Interviewer: How can a small helical protein grip a sheet where greasy side chains lie among charges and exposed backbone? That is the problem posed by RPABC3, a subunit shared by RNA polymerases I, II and III, here from Exobasidiomycetes.

The target is: MSASSPILYEVGLAIKNIDPDGKKFDRVSRIVLECPTDSSIKVLLDVAVDLYPLQIGRSINMKLTNSLDRGAGRMDEVSLAERNKDAWRLNGPSLADEADYVMHGKIYKYDETASTIVTAYGSFGGLLMALTAEADTLSRLTVGGNVFLLLK

The starting binder, our first working design, is: QKEDEERRLKAAGELFDKLIDQMLAGEEDYDDVAKRLIKELKEAYEEAEEEGDEDAAELLYYQISFLEEQQ

This is the structural model for those sequences.
């Protein structure tokens, strides 16, 4: 029996370029991410650099989720080591605990032009994303849908 | 001072999202709506620069360039 996953999309990426149009400001960078094993996947993403150090070639795991909750697995983790320690810590781990960088936002546009490749556009508090991939892999992302973006 | 800057940065991000939601609800031609959004964001950008609000100006700059590259 498998539990439902809050993860709508997950992909391993590498930073290929930082601020390709030049850097005008110090707190935000626009990065180009590509999947080393799938050349059809490309991500353009704005990040707050104070919170997430950037380096070309850095490997990144990106998740888009509809919840920061891990779902059904929380109780089992609590029962391992922390059962008798502090009850106020019994909230269990969240997906945010595993991520180095978290943003919350929504998908606002979804291009379904020619072929099987589509682009989903998102805004995370005004920091923007363009995610290009095979349409089948993005089927759980919907226009108007709220999502969390997590980078590790 | 620092709390005011954080509030303005959040408000600038919310401006983009509010304009996007209004555009989507209107069901208008995307190209025309995107041009209007860019114009409104540029006006907010000029205001942020006049007020010396570098954080808001930075966010608006990236939003404008992102939309303009889609045109």
């Amino acid at each position: 029996m498998s539990a439902s996953s809050p993860i709508l999309y997950e992909v391993g990426l590498a930073i290929k370029n930082i601020d390709p149009d030049g850097k005008k400001f110090d707190r935000v960078s626009r990065i180009v991410l590509e999947c080393p094993t799938d050349s059809s996947i490309k991500v353009l993403l704005d990040v707050a650099v104070d919170l997430y150090p950037l380096q070309i070639g850095r490997s990144i795991n990106m998740k888009l989720t509809n919840s920061l909750d891990r779902g059904a697995g929380r109780m089992d983790e609590v029962s391992l080591a922390e059962r008798n320690k502090d009850a106020w810590r019994l909230n269990g781990p969240s997906l945010a605990d595993e991520a180095d960088y978290v943003m919350h936002g929504k998908i606002y546009k979804y291009d379904e032009t020619a072929s099987t490749i589509v682009t989903a556009y998102g805004s995370f508090g005004g920091l923007l994303m363009a995610l290009t991939a095979e349409a089948d892999t993005l089927s759980r992302l919907t226009v108007g849908g709220n999502v969390f973006l997590l980078l590790k | 001072q620092k709390e005011d800057e954080e509030r303005r940065l959040k408000a600038a991000g919310e401006l983009f999202d509010k304009l996007i939601d209004q555009m989507l609800a209107g069901e208008e031609d995307y190209d025309d709506v995107a041009k209007r959004l860019i114009k409104e964001l540029k006006e907010a950008y000029e205001e942020a620069e006049e007020e010396g609000d570098e954080d808001a100006a930075e966010l608006l700059y990236y939003q404008i360039s992102f939309l303009e590259e889609q045109q």

Designer: Every structure and outcome here is a computed prediction, untested by experiment. Residues are the binder's unless we assign them to the target.

Interviewer: In helix 3, Leu59 touches target Gly126 and Leu127, Tyr61 target Lys24 and Phe25, and Tyr62 target Val28 and Arg30, while Glu69 sits near target Asp21. Do Leu59Met, Tyr61Ser, Tyr62Ile and Glu69Arg strengthen the hold?

Designer: No, predicted binding weakens, and no reliable pose emerges. Losing both aromatic rings may cost packing, but the changes cannot be separated.

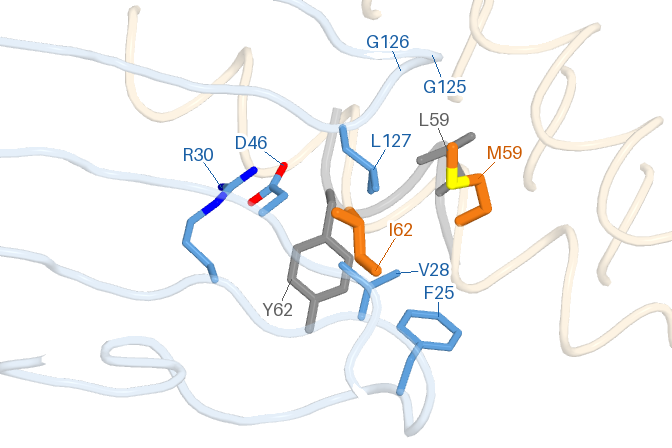
Tyr62Ile and Leu59Met overlaid on the earlier pose near target Val28, Arg30 and Leu127, with old side chains gray, new ones orange and target residues blue. The close-ups each come from a single predicted structure, whose polar contacts are dashed; only those that persist from model to model count as bonds in the text.

Interviewer: Tyr30, in helix 2, rests on target Lys109, and Gln63 hydrogen-bonds to the target's Gly126 backbone. Does a variant with Tyr30His and Gln63Asn bind more or less avidly?

Designer: Less avidly, the prediction says, and its placement is uncertain. Histidine may cover the lysine's chain less well, though either change could be responsible.

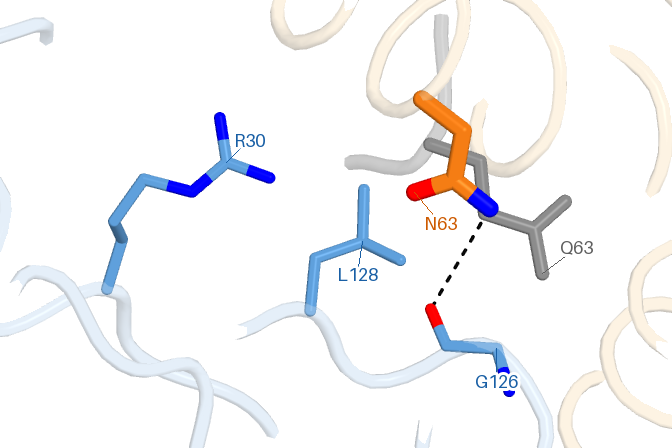
Gln63Asn near target Gly126 and Leu128.

Interviewer: Asp55 pairs with target Arg27, Ser65 bonds to target Arg30, Phe66 covers the patch around target Leu128, and Glu69 faces a like charge. What is your verdict on Asp55Gly, Ser65Thr, Phe66Met and Glu69Met?

Designer: Favourable: predicted binding rises, and this becomes the working design. Thr65 keeps the bond, Met66 covers much of the patch, and Met69 reaches target Leu44. Gly55 gives up its salt bridge, but Glu5 now pairs with that arginine. Trading repulsion for nonpolar contact at 69 plausibly contributes.

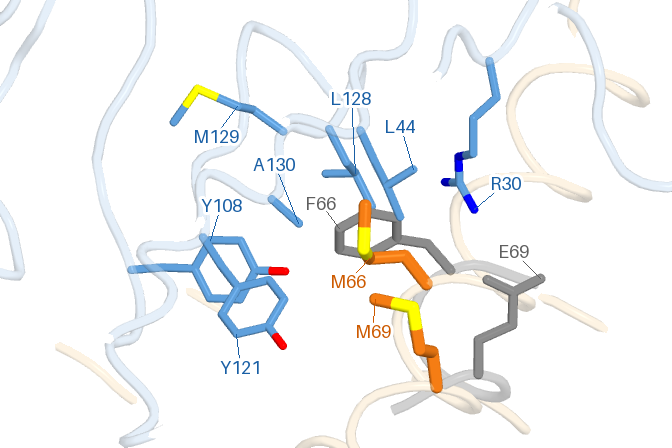
Phe66Met and Glu69Met near target Leu44, Tyr121 and Leu128.

Interviewer: Glu58 bonds to the target backbone from Asp26 to Val28. Leu59 touches target Leu127, Tyr62 target Phe25 and Arg30, and Met69 target Leu44. How does a variant with Glu58Tyr, Leu59Gln, Tyr62Asp and Met69Trp compare?

Designer: It falls far short in predicted affinity, with no dependable pose. Backbone bonding and nonpolar packing probably suffer together.

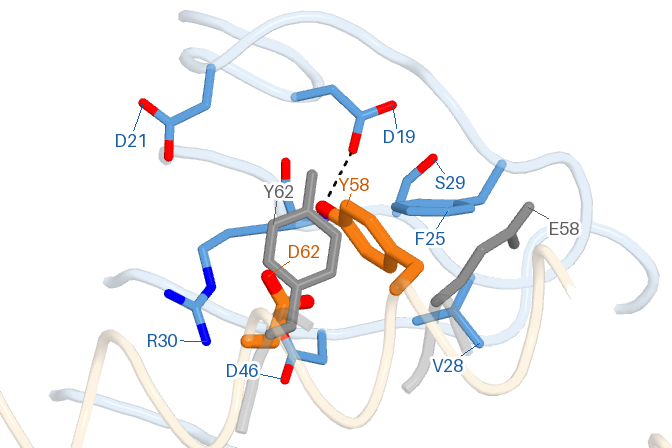
Tyr62Asp and Glu58Tyr near target Phe25, Val28 and Asp46.

Interviewer: Leu59 and Met69 each lie against a target leucine. Do Leu59Trp and Met69Lys tighten the grip?

Designer: No, modelled binding drops sharply, and the binder finds no clear seat. Tryptophan may be too bulky, or lysine too polar.

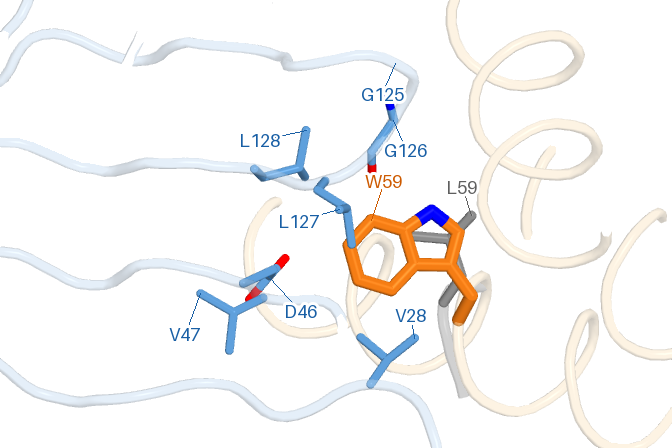
Leu59Trp overlaid on the earlier pose near target Gly126 and Leu127.

Interviewer: Glu58 lies on target Phe25 and Val28 while bonding to the backbone there. Is Glu58Gln more or less avid?

Designer: More avid in the prediction, so it is carried forward. Gln58 keeps those contacts, packs against target Arg27 and adds a hydrogen bond to target Asp26. A neutral amide can donate as well as accept hydrogen bonds, which likely suits this acidic loop.

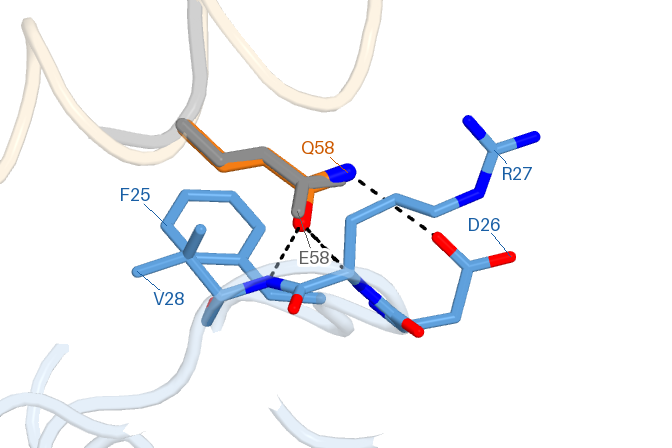
Glu58Gln beside target Phe25, Asp26, Arg27 and Val28.

Interviewer: Glu5, in helix 1, forms the salt bridge with target Arg27. How do you judge Glu5Val?

Designer: Very unfavourable for predicted binding. Valine touches the arginine but cannot pair with its charge. It also suits helices poorly, so the lost bridge may not be the whole cause.

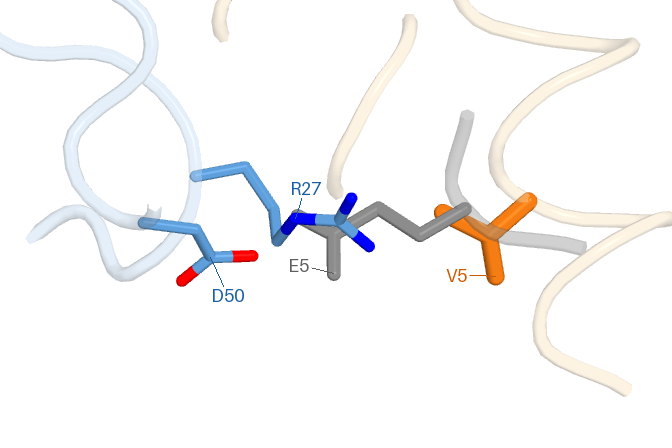
Glu5Val near target Arg27 and Asp50.

Interviewer: Gln70 bonds to target Tyr108 and leans on target Tyr121. Where does Gln70Glu stand against the working design?

Designer: Below it in computed affinity. Both contacts survive, though Leu24 loses target Tyr108 and Tyr62 loses target Asp46. The local contacts don't explain the drop.

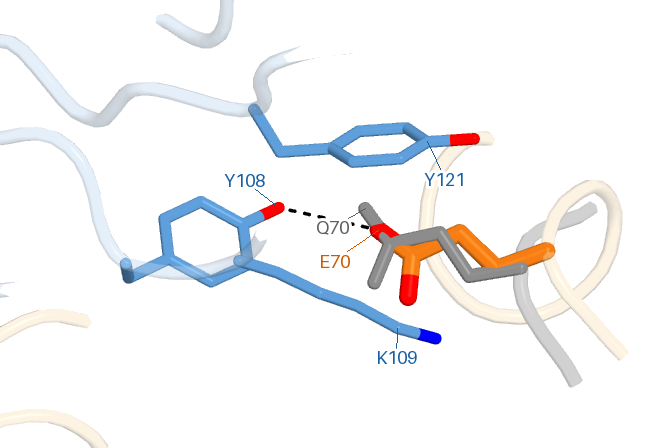
Gln70Glu near target Tyr108 and Tyr121.

Interviewer: Glu6 has no lasting contact, and Leu9 grazes target Val28. Do Glu6Leu and Leu9Glu strengthen binding?

Designer: No, it is predicted to weaken. Leu6 stays clear of the target and Glu9 pairs with target Arg27, but Gln58 slips off target Val28. The new bridge may not repay the lost packing.

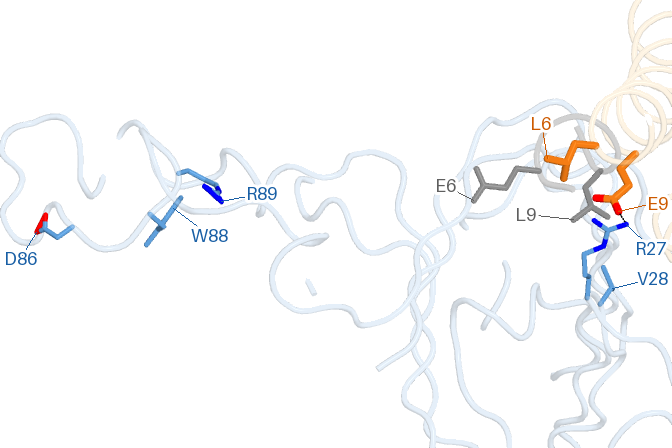
Leu9Glu and Glu6Leu with target Arg27 and Val28.

Interviewer: Lys10 has no steady partner, Leu24 touches target Tyr108, Gln58 holds the target's Asp26 loop, and Leu59 touches target Leu127. What happens to avidity with Lys10Glu, Leu24Glu, Gln58Glu and Leu59Glu?

Designer: Predicted avidity falls steeply, without a trustworthy pose. This undoes the gain at 58 and puts charges at nonpolar contacts, where shedding water is probably costly.

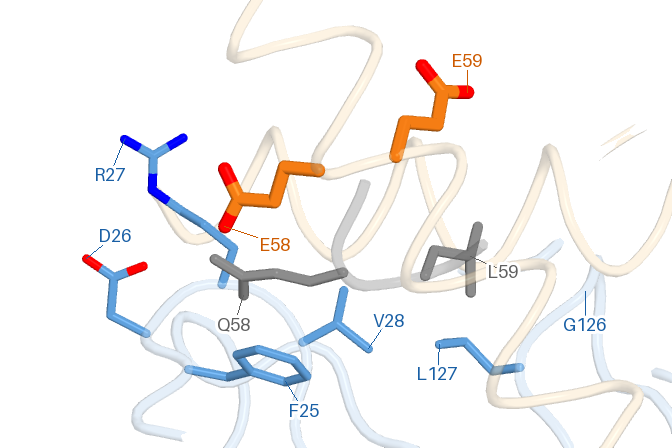
Gln58Glu and Leu59Glu overlaid on the earlier pose near target Asp26 and Leu127.

Interviewer: Glu5 pairs with target Arg27, Leu9 grazes target Val28, Lys10 is free, and Tyr62 bonds to target Asp19 while lying across target Phe25 and Arg30. Your verdict on Glu5Ala, Leu9Met, Lys10Arg and Tyr62Leu?

Designer: Neutral: predicted binding is about flat, and the working design stays. Ala5 and Arg10 make no steady contact, Met9 packs against target Arg27, and Leu62 keeps most of the tyrosine's packing. The salt bridge and the hydroxyl's bond both seem dispensable in this combination.

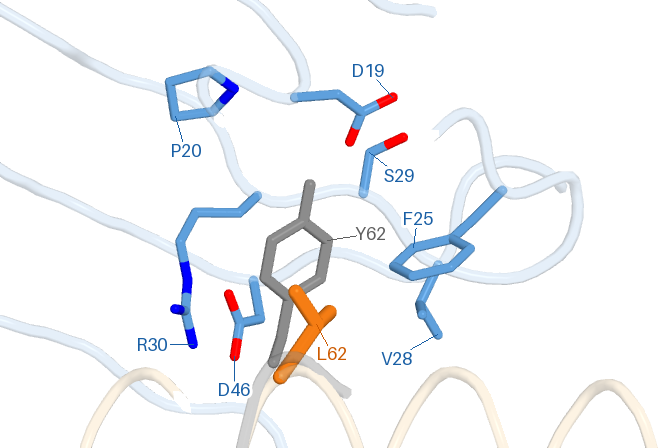
Tyr62Leu near target Phe25, Val28 and Arg30.

Interviewer: Phe16, in helix 1, sits on target Tyr108, Ser123 and Leu128, and Glu5 still has its bridge. How do Glu5Asp and Phe16Lys compare?

Designer: The variant is predicted to bind far more weakly, with no settled pose. A charge on that largely nonpolar patch is my suspect, though the shorter acid may contribute.

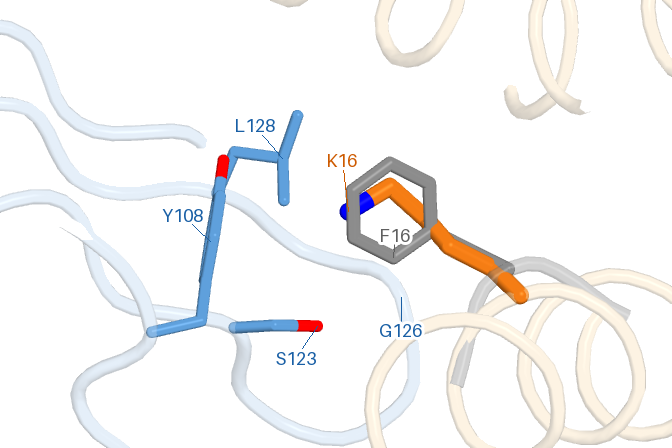
Phe16Lys near target Tyr108, Ser123 and Leu128.

Interviewer: Phe16 and Ile20 both touch target Tyr108. Do Phe16Pro and Ile20Val improve the hold?

Designer: No, modelled binding declines. Val20 keeps its contact, but Pro16 only brushes target Ser123, and Asp17 loses its bond to that serine. Proline removes the aromatic surface and may distort the helix.

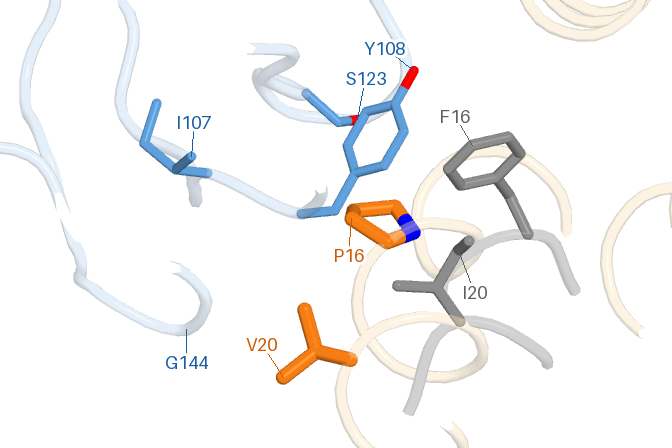
Phe16Pro and Ile20Val near target Tyr108 and Ser123, with the old binder overlaid on the new pose.

Interviewer: Glu6 is away from the target, and Tyr30 lies on target Tyr108 and Lys109. More or less avid with Glu6Leu and Tyr30Phe?

Designer: More avid, by prediction, and both changes are kept. Phe30 has the same partners and Leu6 has none, so contacts don't explain the gain. The hydroxyl at 30 appears unnecessary.

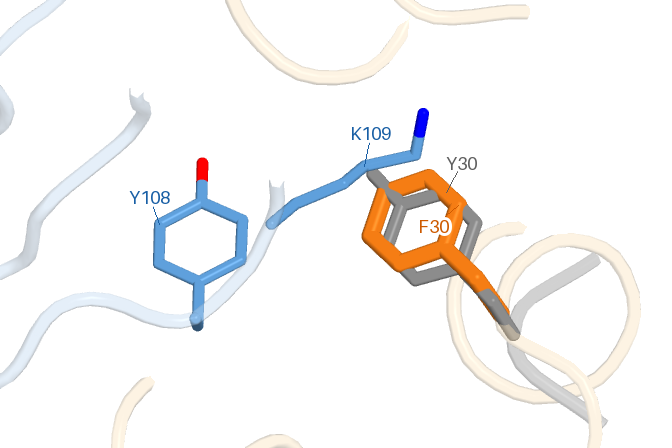
Tyr30Phe beside target Tyr108 and Lys109.

Interviewer: Ala44, in helix 2, has no target partner. Leu59 touches target Leu127, Tyr62 spans target Phe25 to Arg30, and Gln63 bonds to target Gly126. How do you rate Ala44Leu, Leu59Met, Tyr62His and Gln63Asn?

Designer: Favourably: predicted binding goes up, giving a new working design. Met59 adds target Gly126, His62 keeps most of the packing, Asn63 keeps the backbone bond, and the binder's Leu44 stays off the interface. Lys2 and Leu9 gain target Arg27 and Val28 respectively, suggesting a slight reseating. Met59 and Asn63 each appeared in a weaker variant, so their company evidently matters.

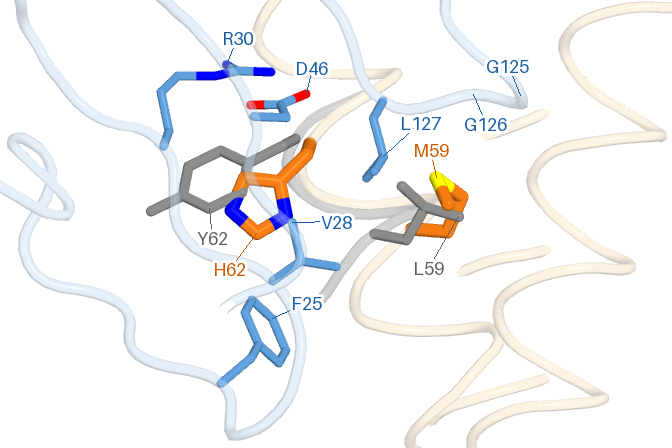
Tyr62His and Leu59Met near target Val28, Arg30, Gly126 and Leu127.

Interviewer: Gly13 and Glu14 skim the target's Gly125 turn, Asp17 bonds to its backbone and to target Ser123, and Ile20 touches target Tyr108. How do Gly13Phe, Glu14Lys, Asp17Gly and Ile20Asn fare against the working design?

Designer: Far worse in predicted affinity, with no convincing pose. Phenylalanine may crowd the turn, while glycine cannot replace the aspartate's bonds.

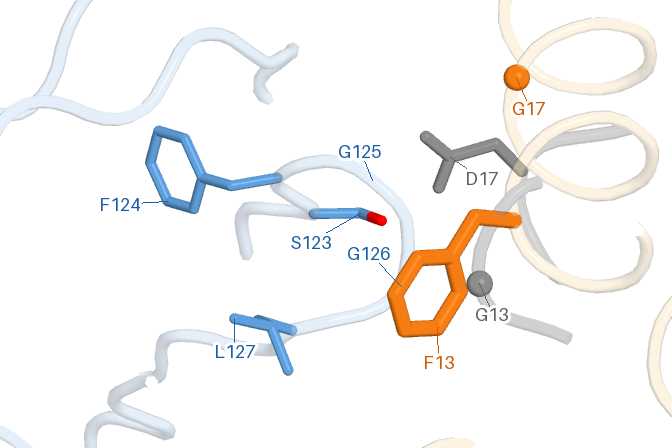
Asp17Gly and Gly13Phe near target Ser123, Gly125 and Gly126.

Interviewer: Glu3 is free, Glu14 and Asp17 meet that turn, and Tyr45 brushes target Lys23. Do Glu3Arg, Glu14Ala, Asp17Gly and Tyr45Trp strengthen the grip?

Designer: No, computed binding is much weaker. None of the new residues holds the target, and Lys2 and Leu9 lose their contacts. Asp17 is the likeliest loss, though it is never changed alone.

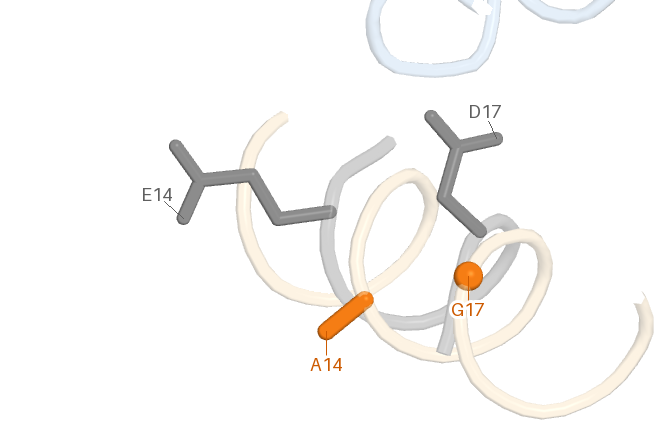
Asp17Gly and Glu14Ala, with the old binder overlaid on the new pose and no target residue close enough to draw.

Interviewer: Lys2's backbone bonds to target Arg27, Glu14 skims target Gly125, Phe30 touches target Lys109, and Met59 covers target Gly126 and Leu127. Is a variant with Lys2Asn, Glu14Ile, Phe30Trp and Met59Ile more or less avid?

Designer: Much less avid in the model. Asn2 and Ile14 lose contact, Trp30 adds target Tyr108, and Ile59 shifts to target Val28. Asp17 also loses its bond to target Gly125, so the fit around the turn may be disturbed.

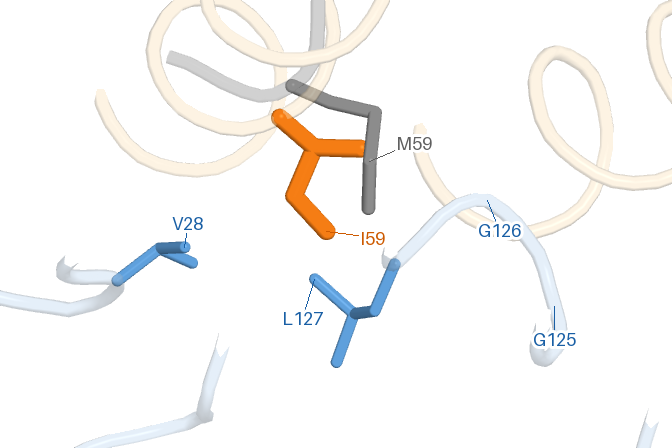
Met59Ile near target Val28, Gly126 and Leu127.

Interviewer: Which design is best overall?

Designer: The one completed by Ala44Leu, Leu59Met, Tyr62His and Gln63Asn. It has a confidently modelled interface and is predicted to bind far better than the start.

Its sequence is: QKEDELRRLKAAGELFDKLIDQMLAGEEDFDDVAKRLIKELKELYEEAEEEGDEGAAQMLYHNITMLEMQQ

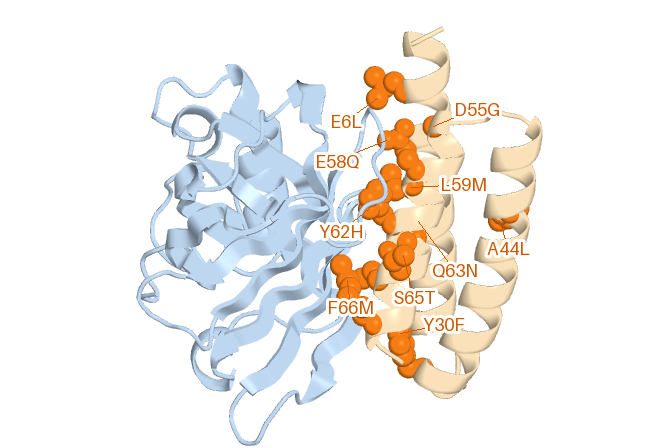
The final complex, with the target pale blue, the binder pale orange and side chains that differ from the start as orange spheres.

Interviewer: What does this target want from a binder?

Designer: The predictions favor nonpolar side chains over its sheet: Phe16 and Met66 on target Leu128, Ile20 and Leu24 on target Tyr108, Phe30 on target Lys109, Met59 on target Leu127 and Met69 on target Leu44. Position 62 accepts tyrosine, histidine or leucine in suitable company.

They also favor well-placed hydrogen bonds: Asp17 and an amide at 63 for the target's glycine turn, Thr65 for target Arg30, and neutral glutamine over glutamate at 58 and 70. They disfavor valine at 5 and, on evidence from combined changes, charges at nonpolar contacts, proline at 16, glycine at 17 and bulky rings at 13 or 59.